The surface this binder covers is a helical face of a bAvd-like domain-containing protein from unclassified Candidatus Hydrogenedentes. Leucines and methionines make up its nonpolar patches, with threonines, a tyrosine, and amide and charged side chains among them.

Here is the target: MNTPEIKNSDVRELRALTAWMEFLAWLLPTTEKFPKKARLTLTNRIDNLALDVAMTLTEGQYSKAPRGHIREANLLLTQLRLLLRLSHTLAFLPHKQYEYASRKIDEVGRMLGAWGKAGEKAEG

And here is the starting design, a helical minibinder of 71 residues: DDEEIDKMVEQLNGDFTPEKKEAFRKYIKYLMKAKRYFRKYEKSGSKRDQRKAKRFAEKALKYIQIAEELL

The two are predicted to dock like this:
């Protein structure tokens, strides 16, 4: 069975926002378990980046031309991937949790790509 | 604050019914609360503030899921 195609209607159905909030609900308790030393630096940075992704995607729902919001969210995702990789390298984030986080971020990134393509057609 | 959220909800893209708009309004409210308490946790180090931030994030998740189901 082929993987399901992402439809244009999925962009308008808030799918990326829902997926991200599900990930965030997992992420916040997960980073809470990092050593106390990391909490005021690495953990705070990760959690704030993840919340900023949620805020940026939410703002995109108000925009008739969300390309700028999508671009900003992708930049934030890149930074978040780097910090999660660092967390894994430092052994704060076990390999299974790092793999899970990587897959969820990639899933949302693909949704943002589809959203960006749909916006180009509507604008063009 | 609540006025700004109401204005945002009125300008939402797509086919938002009144029920979906209300769910999305609650999502924004709880997302903003989660961010606010996480900022407070950054300053305080308080486990209580961290728990509140997480609880508000869970509420935000609930309401975005409701809004998605109402599409």
């Amino acid at each position: 069975m082929n993987t399901p195609e992402i439809k244009n209607s999925d962009v308008r159905e808030l799918r990326a926002l829902t997926a991200w909030m599900e990930f965030l609900a997992w992420l916040l308790p997960t980073t809470e378990k990092f050593p106390k030393k990391a909490r005021l630096t690495l953990t705070n940075r990760i959690d704030n980046l993840a919340l900023d992704v949620a805020m940026t995607l939410t703002e995109g729902q108000y925009s008739k031309a969300p390309r700028g919001h999508i671009r900003e969210a992708n930049l934030l995702l890149t930074q978040l991937r780097l910090l999660l990789r660092l967390s894994h390298t430092l052994a704060f984030l076990p390999h299974k949790q790092y793999e899970y986080a990587s897959r969820k971020i990639d899933e949302v990134g693909r949704m943002l790509g589809a959203w960006g393509k749909a916006g180009e057609k509507a604008e063009g | 604050d609540d006025e700004e959220i109401d204005k945002m909800v009125e300008q939402l893209n797509g086919d938002f019914t009144p029920e979906k708009k209300e769910a999305f309004r609650k999502y924004i409210k709880y997302l903003m609360k989660a961010k606010r308490y996480f900022r407070k946790y950054e300053k305080s180090g308080s486990k209580r503030d961290q728990r509140k931030a997480k609880r508000f994030a869970e509420k935000a998740l609930k309401y975005i899921q409701i809004a998605e189901e109402l599409l």

Every structure and every effect on binding that follows is computed, not measured. Substitutions are always in the binder, and each design is built on the best design so far and compared with it.

We begin in the first helix, with methionine in place of Gln11. The design comes out behind in the prediction. Gln11 only grazes the target's Tyr62, and the variant cannot be placed reliably on the target, so the contacts offer no explanation. We keep the glutamine.

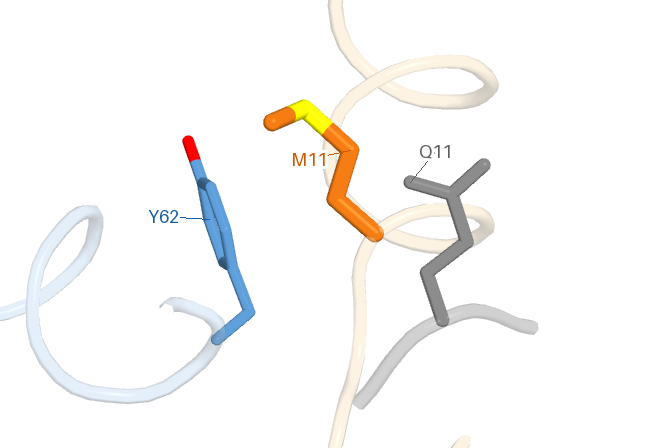
Methionine (orange) in place of Gln11 (gray), with the target's Tyr62 in blue. Here and below, any dashes link polar atoms that lie close in one sampled model; a bond that most other predictions lack is treated as absent in the text.

At the binder's tail, phenylalanine in place of Leu71 leaves the prediction about level. The leucine just brushes the target's Leu14, and the variant's position on the target is uncertain. Nothing suggests that a ring adds anything, and leucine stays.

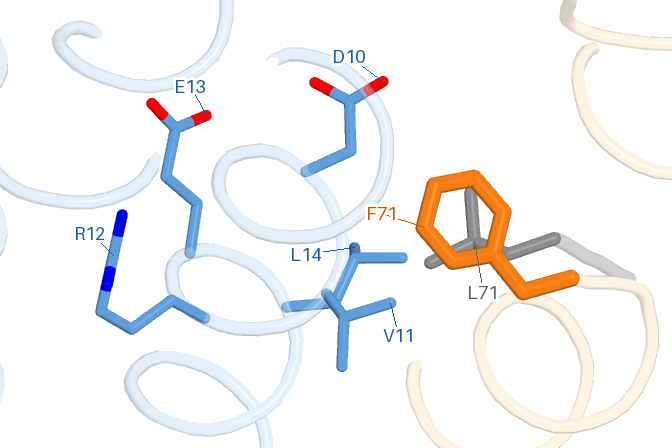
Phenylalanine in place of Leu71, with the target's stretch from Asp10 to Leu14.

Now take glutamate in place of Lys35, in the second helix. This is predicted to impair binding. Lys35 forms a salt bridge with the target's Asp52. The variant has no dependable bound structure, but reversing the charge plausibly turns attraction into repulsion.

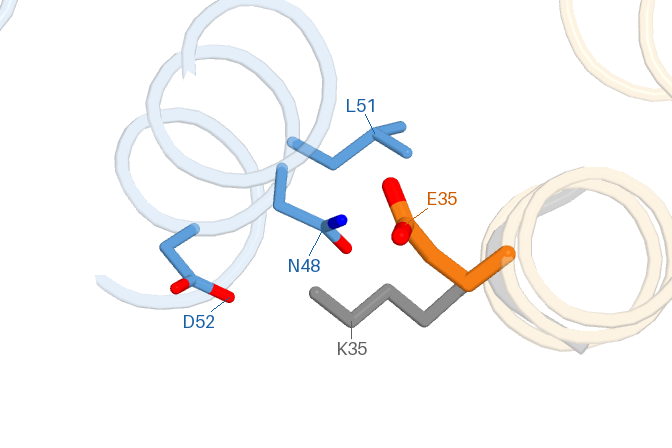
Glutamate in place of Lys35, laid onto the earlier pose, with the target's Asn48, Leu51 and Asp52.

In the third helix, asparagine in place of Gln50 comes with arginine in place of Glu68. The pair is disfavored by the calculation. Gln50 has no lasting partner here, while Glu68 lies against the target's Arg15 and hydrogen-bonds to its Thr18. An arginine might be repelled by Arg15, but the new arrangement is unresolved and either substitution could contribute.

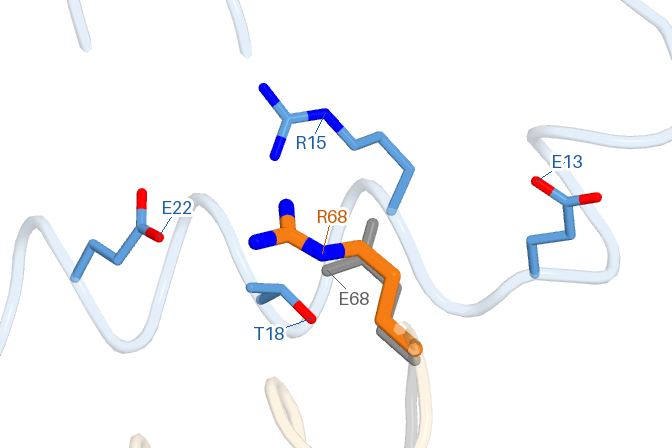
Arginine in place of Glu68, laid onto the earlier pose, with the target's Glu13, Arg15, Thr18 and Glu22.

With methionine in place of Phe38 and lysine in place of Glu68, the modelled interface deteriorates. The ring of Phe38, on the second helix, spans the target's Asn44, Asp47, Asn48 and Leu51. Losing that broad surface could matter, as could a positive charge near the target's Arg15. We cannot separate the two, and no clear binding mode emerges.

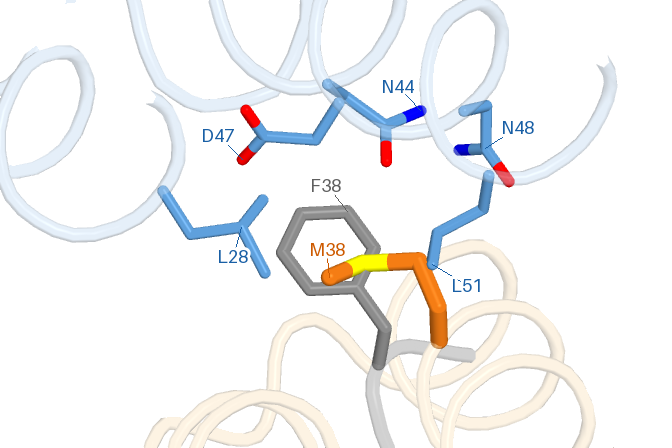
Methionine in place of Phe38, with the target's Leu28, Asn44, Asp47, Asn48 and Leu51.

Alanine in place of Leu12, in the loop after the first helix, makes little difference to the prediction. Leucine rests on the target's Gln61 and Tyr62, and alanine keeps only Tyr62. Farther away, the binder's Phe38 trades the target's Asn48 for Leu28. A large side chain seems dispensable in this spot, but without a gain we retain leucine.

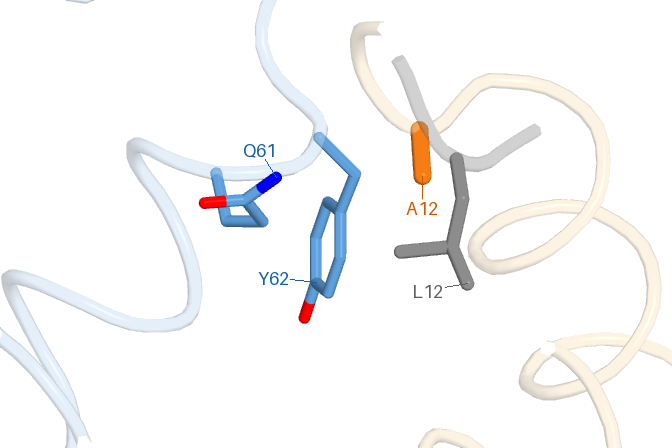
Alanine in place of Leu12, with the target's Gln61 and Tyr62.

Next is phenylalanine in place of Tyr27, in the second helix, and it comes out behind in the prediction. Tyrosine lies against the target's Met21 and Thr58 and hydrogen-bonds to the threonine. Phenylalanine lacks the hydroxyl, which may matter in this particular design, though the variant's placement is too uncertain to tell. The starting design remains our reference.

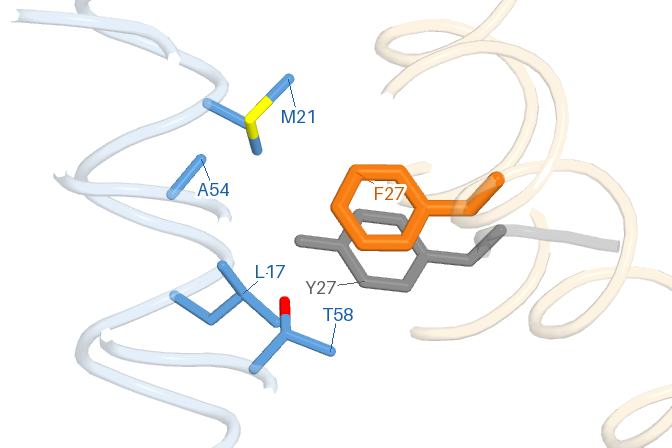
Phenylalanine in place of Tyr27, with the target's Leu17, Met21, Ala54 and Thr58.

Farther along that helix, consider methionine in place of Glu42. The modelled interface improves greatly. Glutamate makes a hydrogen bond to the target's Asn48, whereas methionine settles against both Asn44 and Asn48. A flexible, uncharged side chain may cover these amides without the cost of stripping water from a carboxylate, and it removes a negative charge from the neighborhood of the target's Asp47. We carry Met42 forward.

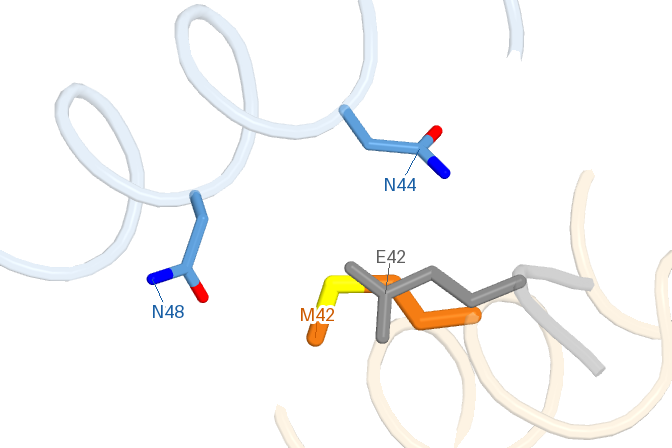
Methionine in place of Glu42, with the target's Asn44 and Asn48.

Tyrosine in place of Gln50, together with proline in place of Leu71, is strongly disfavored by the calculation. In the best design so far, Gln50 now touches the target's Glu32, and Leu71 its Val11 and Leu14. A bulky ring may fit poorly, or proline may constrain the tail, but there is no trustworthy bound structure to decide the matter.

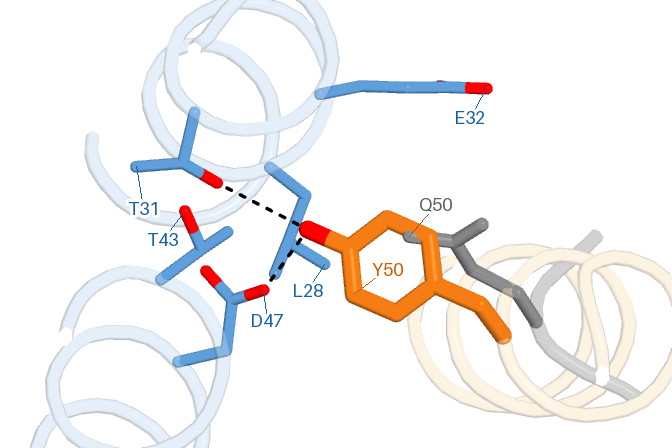
Tyrosine in place of Gln50, with the target's Leu28, Thr31, Glu32, Thr43 and Asp47.

What about arginine in place of Gln50? It is predicted to improve binding. Glutamine simply leans on the target's Glu32. Arginine keeps that contact, forms salt bridges with the target's Glu32 and Asp47, and hydrogen-bonds to its Thr31 and the backbone of Leu28. A long, positive hydrogen-bond donor appears well matched to this acidic patch. Elsewhere, the binder's Lys47 no longer sits near the like charge of the target's Arg39, and the binder's Gln65 loses its hydrogen bond to the target's Glu22. Arg50 is kept.

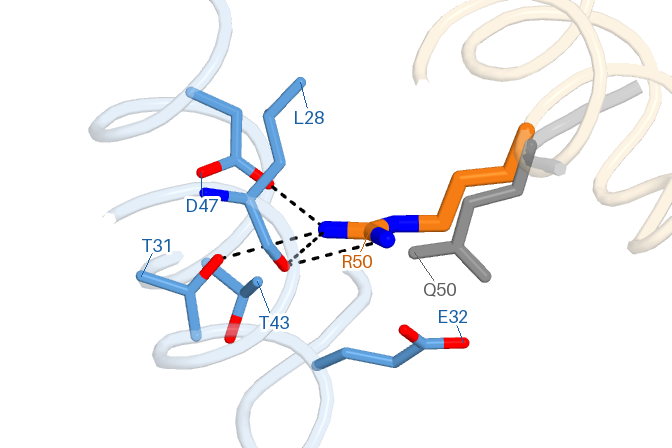
Arginine in place of Gln50, with the target's Leu28, Thr31, Glu32, Thr43 and Asp47.

The next design has glutamine in place of Met8 and serine in place of Leu71, and comes out ahead in the prediction. Met8, in the first helix, rests on the target's Tyr62; glutamine preserves that contact and adds a hydrogen bond. Leu71, by now against the target's Ile6, gives way to a serine with no regular partner. The hydrogen bond is an appealing explanation, but neither substitution is tested alone. Both go forward.

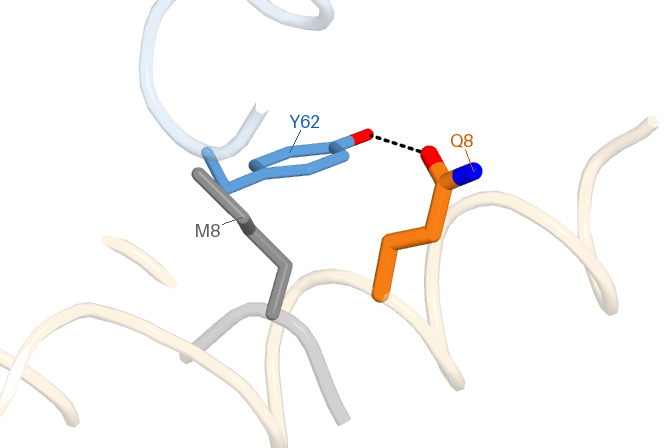
Glutamine in place of Met8, the old binder laid onto the new pose, with the target's Tyr62.

With proline in place of Asn13, in the loop after the first helix, the calculation shows no clear preference. Asparagine has no consistent contact, and proline only skims the target's Gln61, while the binder's Leu12 slips off the target's Tyr62. The loop seems to tolerate stiffening, but we keep asparagine.

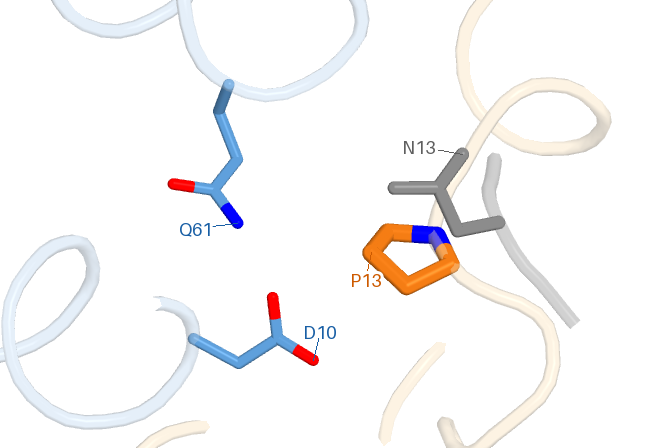
Proline in place of Asn13, with the target's Asp10 and Gln61.

Arginine in place of Glu68, this time alone, is predicted to impair binding severely. Glutamate fits against the target's Leu14, Arg15 and Thr18, with a hydrogen bond to Thr18. The variant finds no well-defined position. Every design with a positive residue here has fallen behind, which suggests repulsion from Arg15, loss of the hydrogen bond, or both.

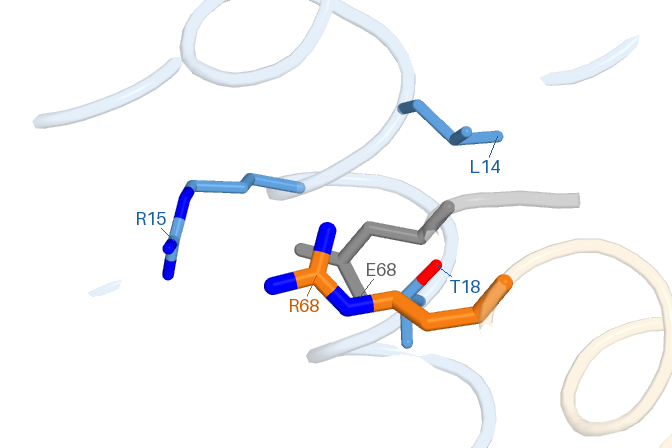
Arginine in place of Glu68, with the target's Leu14, Arg15 and Thr18.

Back in the second helix, put glycine in place of Phe24, and the modelled interface deteriorates sharply. The ring reaches the target's Leu14, Leu17, Gln61 and Tyr62, while glycine scarcely meets Tyr62. The likely result is a gap in the packing, and glycine may also loosen the helix.

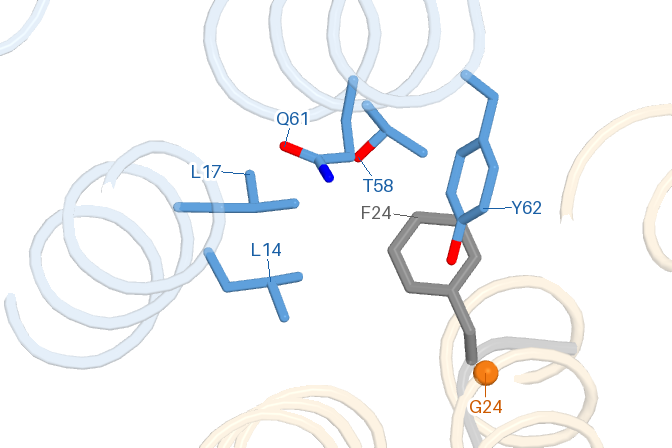
Glycine in place of Phe24, with the target's Leu14, Leu17, Thr58, Gln61 and Tyr62.

In the third helix, isoleucine in place of Lys54 and valine in place of Ile64 come out about even in the prediction. Isoleucine keeps the lysine's contact with the target's Leu28 and Pro29 but gives up the salt bridge to Glu32. Valine holds the target's Leu17, Thr18 and Met21 but loses Leu14, and the binder's Tyr27 picks up the target's Leu17. The losses may be minor or offset, and neither substitution is adopted.

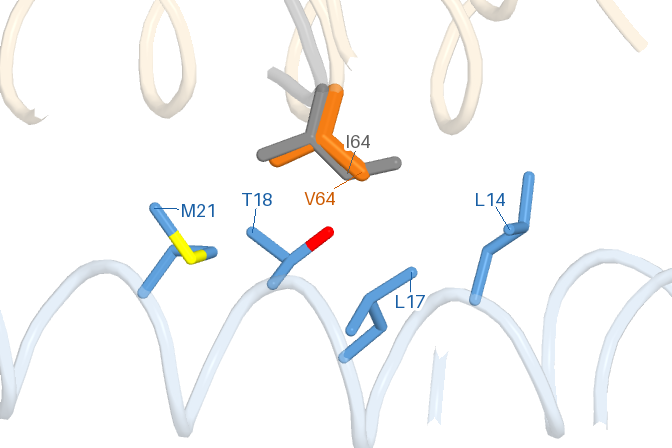
Valine in place of Ile64, with the target's Leu14, Leu17, Thr18 and Met21.

A turn farther on, tyrosine in place of Ala67 comes out far behind in the prediction. Alanine hardly reaches the target's Leu14. Tyrosine presses against it, but the binder's Phe24 loses its hold on the target's Leu14 and Leu17. The new ring seems to gain its contact by crowding out a more valuable one.

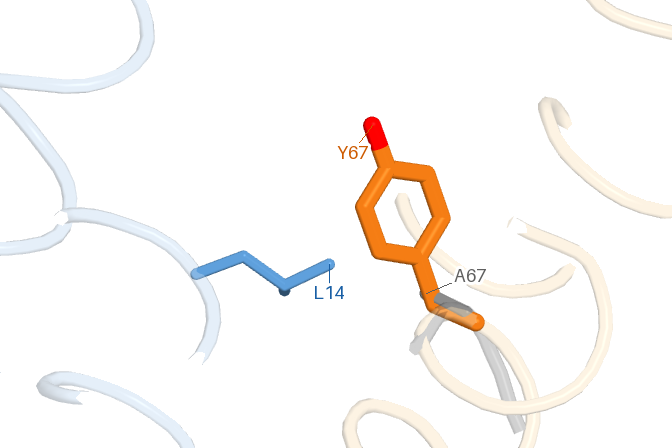
Tyrosine in place of Ala67, with the target's Leu14.

Now leucine in place of Ile64. The design is heavily disfavored by the calculation. Leucine retains the target's Leu17 and Met21 but loses Leu14 and Thr18, and the binder's Phe38 leaves the target's Asn44. The valine design also lost Leu14 yet held level, so that loss alone is an unlikely cause. Valine and isoleucine both branch next to the backbone, a shape that may fit better against Thr18.

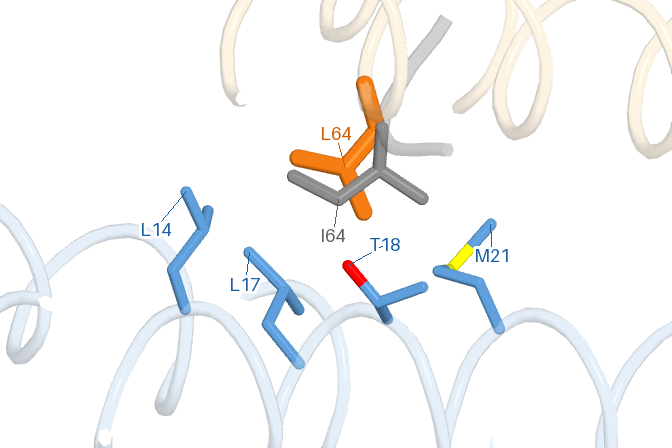
Leucine in place of Ile64, with the target's Leu14, Leu17, Thr18 and Met21.

Tyrosine in place of Phe56, also in the third helix, leaves predicted binding essentially unchanged. Neither ring engages the target consistently, so the added hydroxyl presumably has nothing to work with. Phenylalanine stays.

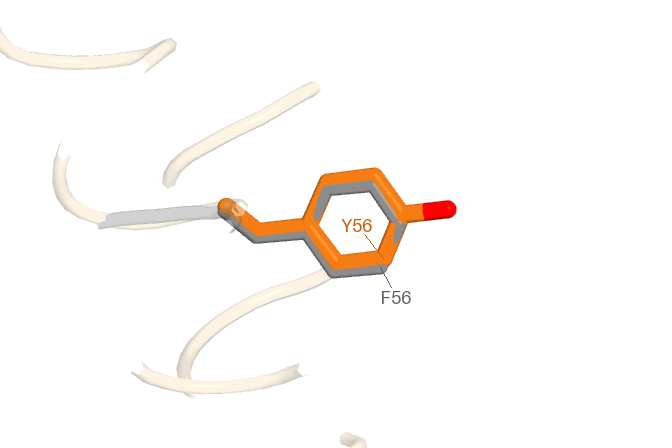
Tyrosine in place of Phe56, with no target residue near enough to draw.

Combine proline in place of Asn13 with phenylalanine in place of Tyr27, and the modelled interface holds about steady. Where asparagine had no stable partner, proline brushes the target's Arg12. Phenylalanine loses the hydrogen bond to the target's Thr58, stays against Thr58 and Met21, and adds Leu17. The same substitution was disfavored in the starting design, so the substitutions adopted since, or the proline, may make the hydroxyl less important. The pair is not carried forward.

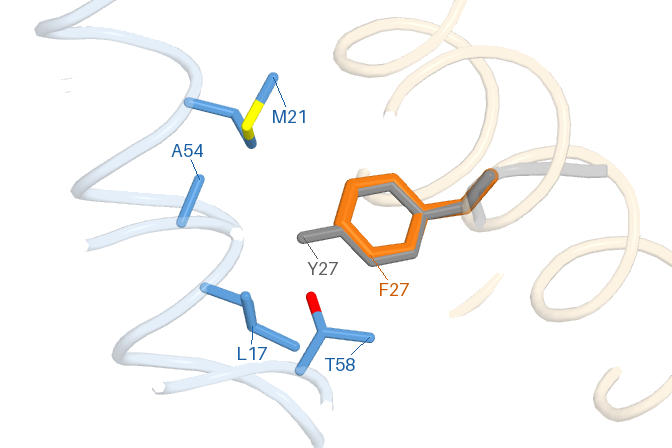
Phenylalanine in place of Tyr27, with the target's Leu17, Met21, Ala54 and Thr58.

The best design overall therefore carries Gln8, Met42, Arg50 and Ser71. It comes out far ahead of the start in the prediction, and its interface is modelled with confidence.

Here is its sequence: DDEEIDKQVEQLNGDFTPEKKEAFRKYIKYLMKAKRYFRKYMKSGSKRDRRKAKRFAEKALKYIQIAEELS

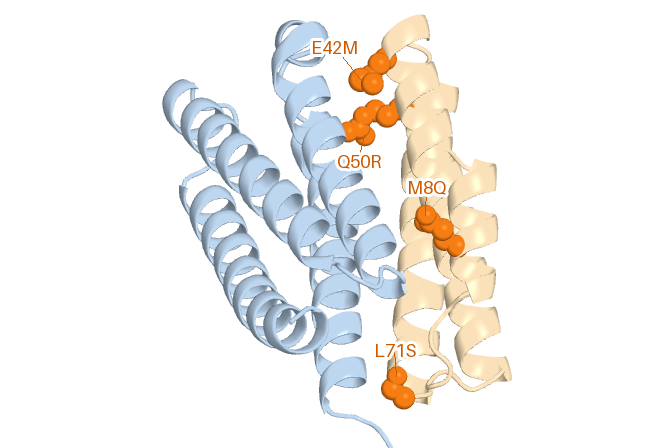
The whole final complex, with the target pale blue, the binder pale orange, and side chains that differ from the start as orange spheres.

So what does this target want from a binder? The predictions favor a closely fitted nonpolar center. That means a ring at binder position 24, between the target's Leu14, Leu17, Gln61 and Tyr62, and isoleucine or perhaps valine at position 64, against its Thr18 and Met21. A ring at position 27 covers the target's Met21 and Thr58, with tyrosine the safer choice. The binder's Phe16, Ile28, Leu31, Phe38 and Leu61 complete the packing, though none is tested alone.

Around that center, the predictions favor methionine at position 42 over the target's Asn44 and Asn48, and charges that complement the target's own: lysine at 35 for Asp52, arginine at 50 for Glu32 and Asp47, and glutamate at 68 beside Arg15 and Thr18. Glutamine at 8, hydrogen-bonded to the target's Tyr62, is favored in combination with serine at 71.

They argue against reversing the charge at binder position 35 or 68, removing the ring at 24, shifting the branch point at 64, or putting a bulky ring at 67, where a new contact can cost the packing already in place.